Nanobody mutants against a Pasteurellaceae PRD domain-containing protein

The target is a PRD domain-containing protein from Pasteurellaceae: MELQQQLTFLLQRKLIDEEIVQWILHIQEHLITQWHADVDNRQVFMLFNHLAMALGRIKRGYIANPLDAEILSEIQSAVSFPQIFQRHSELLALIPLIIPENEQTHLIANIYALSLTQPHILDSF

The starting nanobody, numbered sequentially along the chain shown: ELQLVESGGGLVQAGGSLTVSCAASGRIDNTYTLGWSRQAPGKERELVAVIGPVGYTYYADTVKGRFTISRDNAKNTLYLQMNSLKPEDTAMYYCAAANVYDITKLYWGQGTQVTVSG

Modelled complex:
Amino acid sequence: MELQQQLTFLLQRKLIDEEIVQWILHIQEHLITQWHADVDNRQVFMLFNHLAMALGRIKRGYIANPLDAEILSEIQSAVSFPQIFQRHSELLALIPLIIPENEQTHLIANIYALSLTQPHILDSF
Amino acid sequence: ELQLVESGGGLVQAGGSLTVSCAASGRIDNTYTLGWSRQAPGKERELVAVIGPVGYTYYADTVKGRFTISRDNAKNTLYLQMNSLKPEDTAMYYCAAANVYDITKLYWGQGTQVTVSG
Repeated sequence: MELQQQLTFLLQRKLIDEEIVQWILHIQEHLITQWHADVDNRQVFMLFNHLAMALGRIKRGYIANPLDAEILSEIQSAVSFPQIFQRHSELLALIPLIIPENEQTHLIANIYALSLTQPHILDSF
Repeated sequence: ELQLVESGGGLVQAGGSLTVSCAASGRIDNTYTLGWSRQAPGKERELVAVIGPVGYTYYADTVKGRFTISRDNAKNTLYLQMNSLKPEDTAMYYCAAANVYDITKLYWGQGTQVTVSG
């Protein structure tokens, strides 16, 4: 409900379109079925809100500033980073857009933040 | 590292069709998202079409229903079939390849000119 209300708000503001909504819902299903994530969670909401807005920017030809280099370096140094990056690559494969590096750094950070509250999403099954 | 070379551009009448191709110097496989962008004189480069590793596609609204993107991984080639061409489609067309497992691997071709006379 909270995510659906936010996606409706972004649609009404023309920050995203119906195609992006469908991509987000497809990714949500991937998190449920493949990562076994609890999607009724603030970090999942933040991930999808940021991703939806990034996809809207990319379609309009805009690129956000990258994640702070010190923050990115800390994430890349985490023991869990190989697994975080694997999860990141899984989401990129589901999205038919070329995602600029600057936008990728924010998605990586959101997946990292999610992994701190739901570390089981990094488990191999 | 990976080199992309576009071909097939040219002059075409409005309402006509044209296929542009993009040949890669190395293997493009299901780890790559591939796409076409274009740039008309005096305008910013715009995204035209994308095909992802699993085959999902995106088209800009301005080309939806007229253009078709496809990939042939065995031939390391990306295609854009352009139908019902308009003078507004006149641009330099660029192919791109982005590896989903290595954010540093984004490659662009040099472009092929498409000119639509009306």

All structures and outcomes are computed rather than measured, with each mutation judged by comparing predicted interfaces.

1. Problem: The starting nanobody is the current lead, so what happens when Y58F removes a hydroxyl from its CDR2 loop? Solution: The mutant comes out far behind in the prediction. Binder Tyr58 lies against target Glu19, Trp23, Lys59, Pro96 and Leu97, whereas the phenylalanine version cannot be placed reliably. This patch mixes charged and nonpolar side chains, which may explain why it suits a ring with a polar tip.

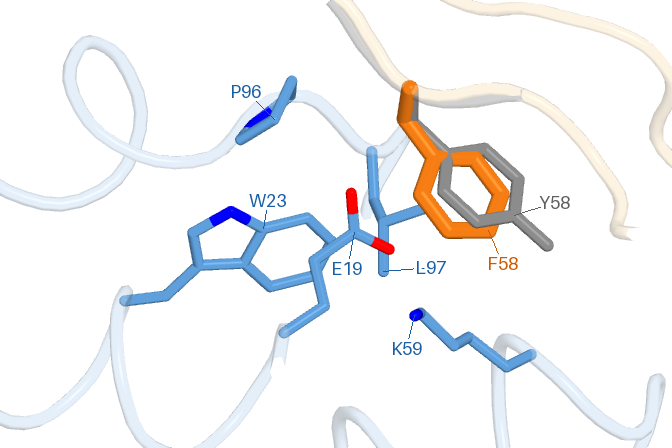
Y58F is superposed on the lead's pose, with the old side chain gray, the new one orange, and target Glu19, Trp23, Lys59, Pro96 and Leu97 blue. Dashes in these pictures mark polar contacts in a single prediction; the text counts only contacts that most of the models share.

2. Problem: How does T33I, in CDR1, fare? Solution: It is predicted to be severely damaging. Binder Thr33 rests on target Ile98, and the mutant has no dependable binding pose. Two isoleucines might seem natural partners, but there may be no room for the larger residue.

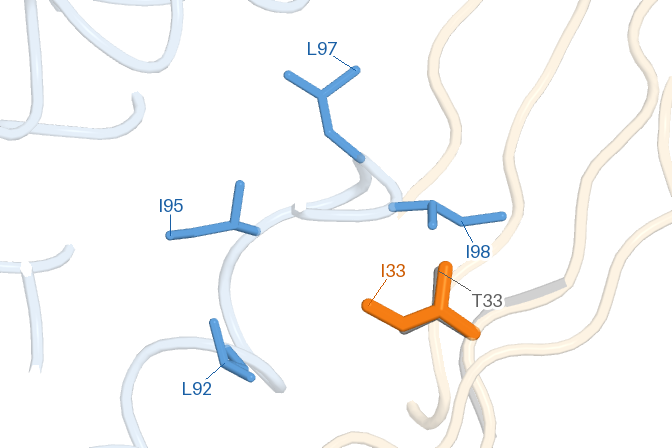
T33I is overlaid on the lead's pose beside target Leu92, Ile95, Leu97 and Ile98.

3. Problem: What does I103S do in CDR3? Solution: By the score, this mutant is greatly inferior. Binder Ile103 touches target Phe85, Glu101 and Gln104, all in helices, and with serine the docking becomes uncertain. A small polar residue probably cannot cover the aromatic ring and the carbon stems of the other two side chains.

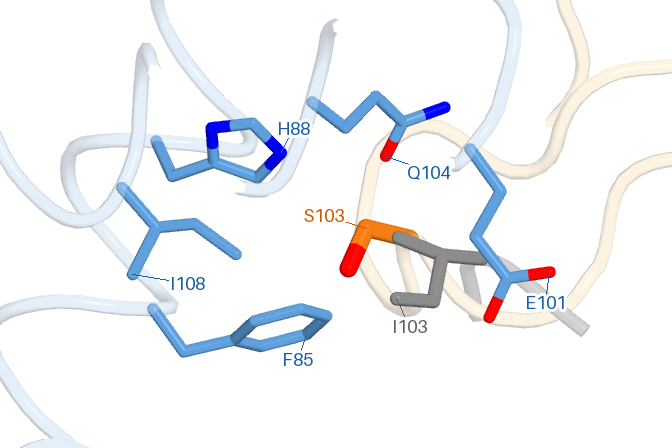
I103S is shown with target Phe85, His88, Glu101, Gln104 and Ile108.

4. Problem: What follows when G52S adds a side chain in CDR2? Solution: The mutant comes out far ahead in the prediction and becomes the current lead. Binder Gly52 has no consistent partner, but Ser52 hydrogen-bonds to the backbone of target Ala93, and binder Val54 now packs against that alanine too. Serine seems to supply a hydroxyl at just the distance needed, and may also steady the loop.

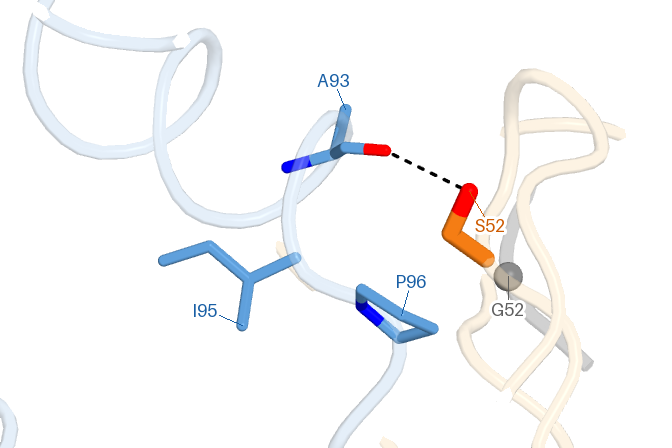
G52S appears beside target Ala93, Ile95 and Pro96.

5. Problem: With Ser52 in the binder, what is the effect of Y58P? Solution: The prediction puts it far behind the current lead. Binder Tyr58 spans target Glu19, Trp23, Lys59, Pro96 and Leu97, while the proline mutant finds no convincing position. Proline lacks that reach and restricts the backbone, and either could be responsible.

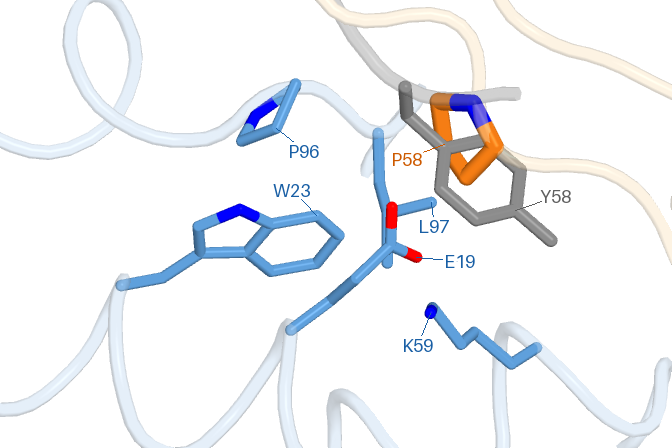
Y58P is drawn with target Glu19, Trp23, Lys59, Pro96 and Leu97.

6. Problem: Does lengthening a CDR2 side chain through V54L matter? Solution: Yes, the mutant is inferior by the score. Binder Val54 sits against target Ala93 and Leu94, but Leu54 keeps no stable contact. Both residues are hydrophobic, so the difference is probably one of shape.

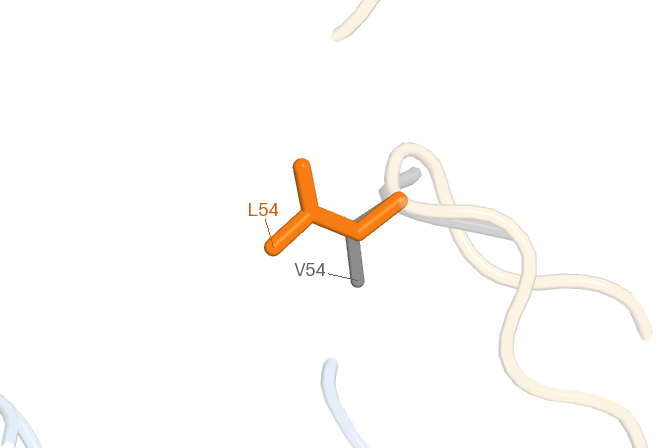
V54L is shown with the lead superposed on the mutant's pose and no target residue near enough to draw.

7. Problem: What about I103T, which puts a smaller branched residue in CDR3? Solution: The mutation is predicted to be very damaging. In the current lead, binder Ile103 meets target Glu101 and Gln104, whereas Thr103 meets target Phe85 and Gln104. Taken with the serine result, this suggests that the position needs nonpolar bulk and that simply touching the target is not enough.

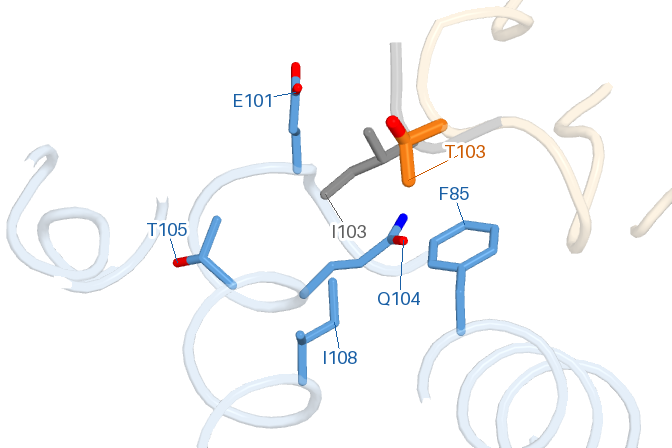
I103T is shown among target Phe85, Glu101, Gln104, Thr105 and Ile108.

8. Problem: How does the complex respond to L106F in CDR3? Solution: The mutant falls far behind in the prediction. Binder Leu106 only grazes target Ile98, and Phe106 packs against it, but the nanobody shifts on the target. Accommodating the ring may cost more across the interface than the closer contact returns.

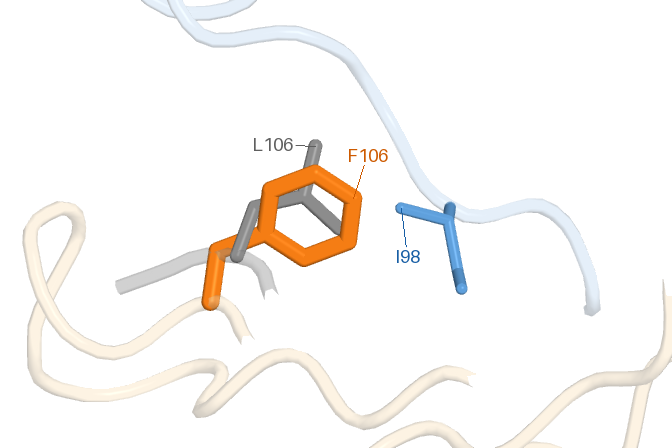
L106F appears next to target Ile98.

9. Problem: What comes of placing an aromatic ring in CDR2 with P53Y? Solution: The result is much inferior by the score. Binder Pro53 lies on target Ala93, and with tyrosine no trustworthy arrangement emerges. The ring may be too large for this close approach, or the loop may depend on proline's rigidity.

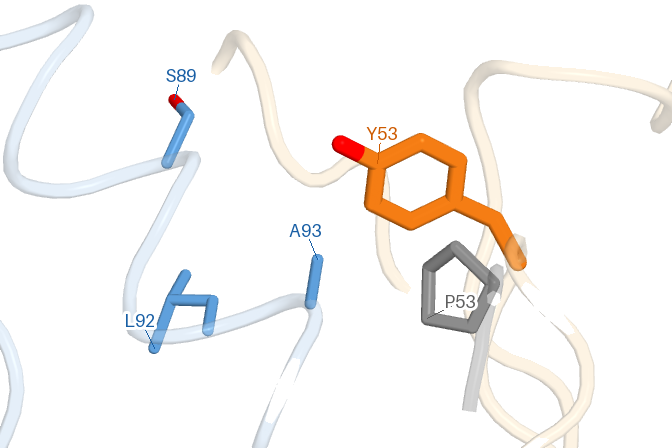
P53Y is drawn with target Ser89, Leu92 and Ala93.

10. Problem: Arginine can also donate hydrogen bonds, so how does S52R compare? Solution: It is predicted to be highly damaging. Binder Ser52 bonds to the backbone of target Ala93, while the arginine mutant's placement is unresolved. A gap that serine can bridge is probably too narrow for a long, charged side chain.

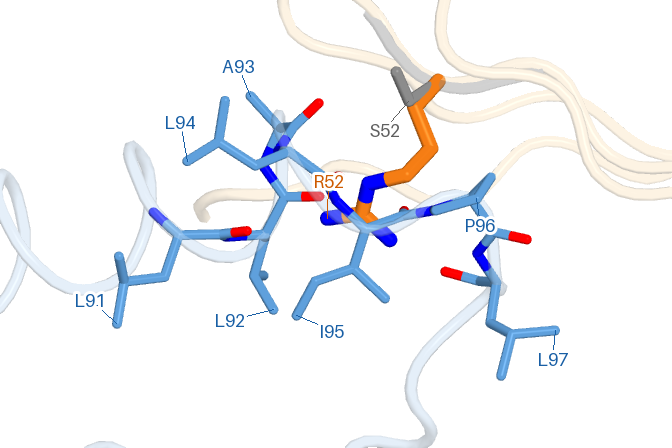
S52R is overlaid on the lead's pose along the target stretch from Leu91 to Leu97.

11. Problem: What difference does one extra carbon make in the CDR2 mutation V50I? Solution: The mutant lands far behind in the prediction. Binder Val50 nestles against target Pro96 and Leu97, but Ile50 touches target Pro119 in a different pose altogether. The original fit against the target loop appears to leave little spare room.

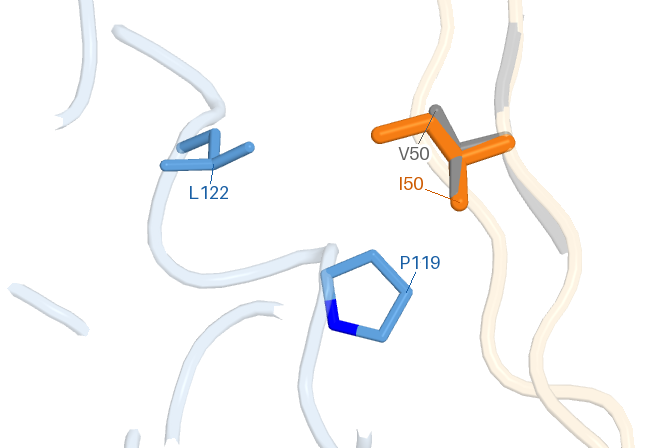
V50I is shown near target Pro119 and Leu122, with the lead superposed on the mutant's pose.

12. Problem: Where does Y56V, in CDR2, rank? Solution: It comes out behind the current lead in the prediction. Binder Tyr56 hydrogen-bonds to target His26 and packs against His26, Leu94 and Pro96, of which Val56 retains only Pro96. Valine has neither the length nor the hydroxyl to engage the histidine, which likely contributes to the loss.

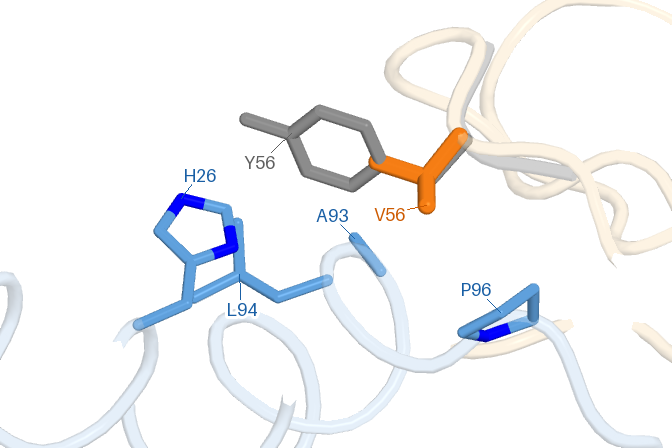
Y56V appears with target His26, Ala93, Leu94 and Pro96.

13. Problem: What happens when P53Q introduces a flexible, polar side chain? Solution: Heavy damage is predicted. The current lead holds binder Pro53 against target Ala93, whereas the mutant cannot be docked with any certainty. Since glutamine and tyrosine both fare badly, proline's compact shape or its hold on the backbone is the likely requirement.

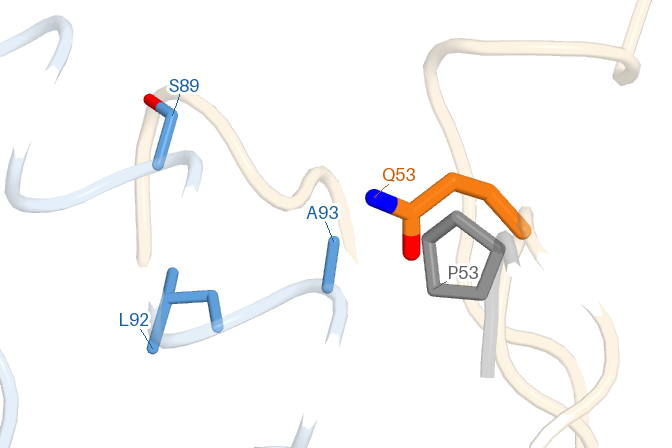
P53Q is overlaid on the lead's pose beside target Ser89, Leu92 and Ala93.

14. Problem: And what does glutamine do one position along, in V54Q? Solution: This mutant is far inferior by the score. Binder Val54's contacts with target Ala93 and Leu94 disappear, Gln54 finds no lasting partner, and the nanobody adopts another pose. Alongside the leucine result, this suggests a preference for a short, nonpolar side chain.

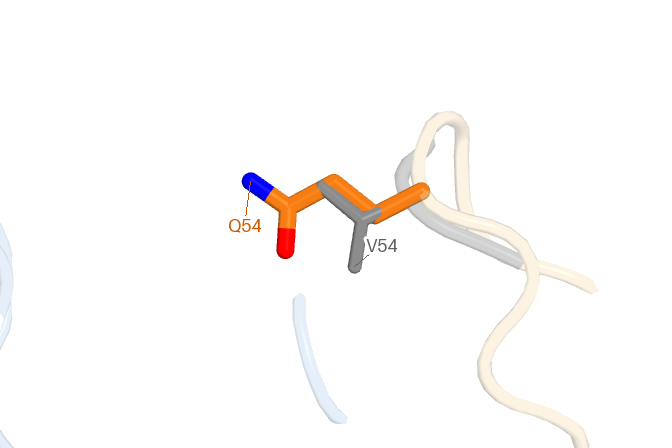
V54Q is shown with the lead laid over the mutant's pose and no target residue within drawing range.

15. Problem: How does V100L, in CDR3, perform? Solution: It finishes far behind in the prediction. Like binder Val100, Leu100 makes a backbone hydrogen bond to target Ser89 and touches target Leu92, and it also reaches target Ala93. Elsewhere, binder Ile103 gains target Phe85, while binder Val54 loses target Ala93. These modest exchanges do not readily explain so large a drop.

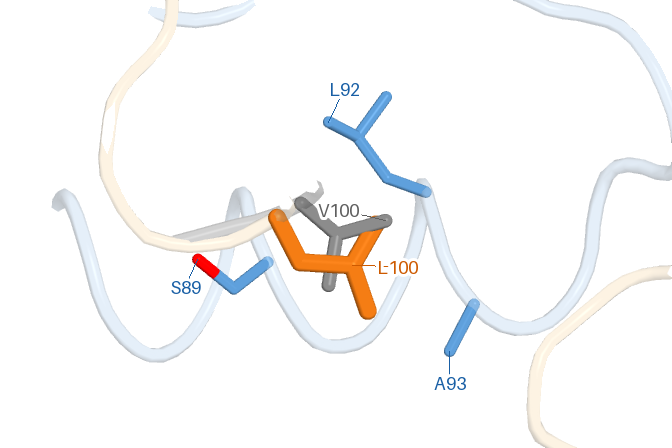
V100L is drawn with target Ser89, Leu92 and Ala93.

16. Problem: What does leucine's isomer do at the same position, in V100I? Solution: The mutation is predicted to be advantageous, and it joins G52S in the current lead. Binder Ile100 keeps valine's backbone hydrogen bond to target Ser89 and its contact with target Leu92, and adds target Ala93. Leucine has those same partners, so the added contact cannot be the whole explanation. Isoleucine branches next to the backbone as valine does, which may let it fill the space while binder Val54 stays on target Ala93.

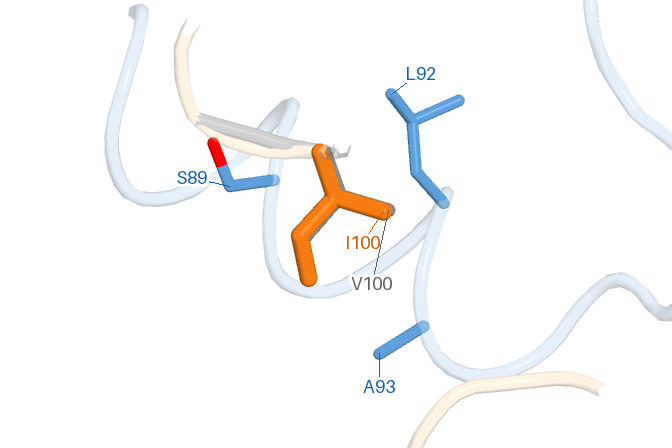
V100I is drawn with target Ser89, Leu92 and Ala93.

17. Problem: On this background, what is the effect of S52N? Solution: The score marks the mutant as greatly inferior. Binder Ser52 bonds to the backbone of target Ala93 and here also touches target Pro96, but asparagine leaves the pose in doubt. As with arginine, the ability to form hydrogen bonds apparently cannot make up for extra size.

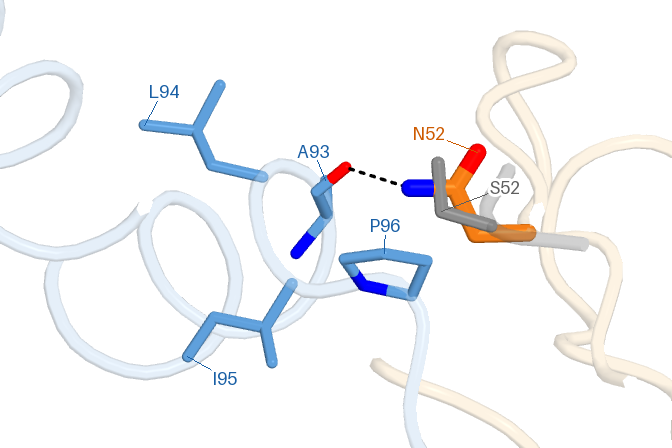
S52N appears beside target Ala93, Leu94, Ile95 and Pro96.

18. Problem: What results when Y58I trades an aromatic side chain for an aliphatic one? Solution: The mutant trails far behind in the prediction. Binder Tyr58 still covers target Glu19, Trp23, Lys59, Pro96 and Leu97 in the current lead, while isoleucine yields no reliable complex. Together with phenylalanine and proline, it points to a need for both the ring and its hydroxyl.

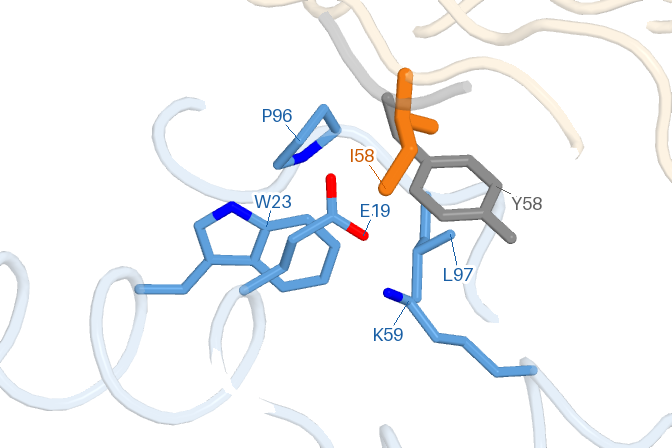
Y58I is shown with target Glu19, Trp23, Lys59, Pro96 and Leu97.

The best design of the series carries G52S and V100I. It is far superior to the starting nanobody by the score, and its interface is predicted with confidence.

Its sequence is: ELQLVESGGGLVQAGGSLTVSCAASGRIDNTYTLGWSRQAPGKERELVAVISPVGYTYYADTVKGRFTISRDNAKNTLYLQMNSLKPEDTAMYYCAAANIYDITKLYWGQGTQVTVSG

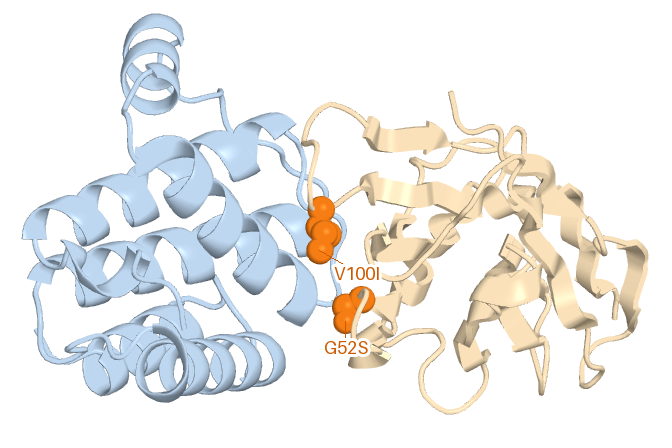
The whole final complex has the target in pale blue and the binder in pale orange, with the side chains changed by G52S and V100I as orange spheres.

What, then, does this target want from a binder? The predictions favor a close fit around target Leu92 to Ile98, where a helix gives way to a hydrophobic loop. CDR2 carries much of that fit through compact residues: binder Val50 on target Pro96 and Leu97, binder Pro53 and Val54 on target Ala93, and a small hydrogen-bond donor, binder Ser52, at that alanine's backbone. Two tyrosines extend the interface, with binder Tyr56 bonding to target His26 and binder Tyr58 reaching from the loop to target Glu19, Trp23 and Lys59.

In CDR3, the predictions favor isoleucine both at binder position 100, over target Leu92 and Ala93, and at binder position 103, against target Phe85, Glu101 and Gln104. Binder Thr33 and Ala98 flank target Ile98, and binder Tyr101 touches target Ser89, although no mutant tests the alanine or this tyrosine. The changes to avoid in the binder, going by the predictions, are larger side chains at positions 33, 50, 53, 54 and 106, residues bigger than serine at 52, leucine at 100, small polar residues at 103, and replacement of Tyr56 or Tyr58.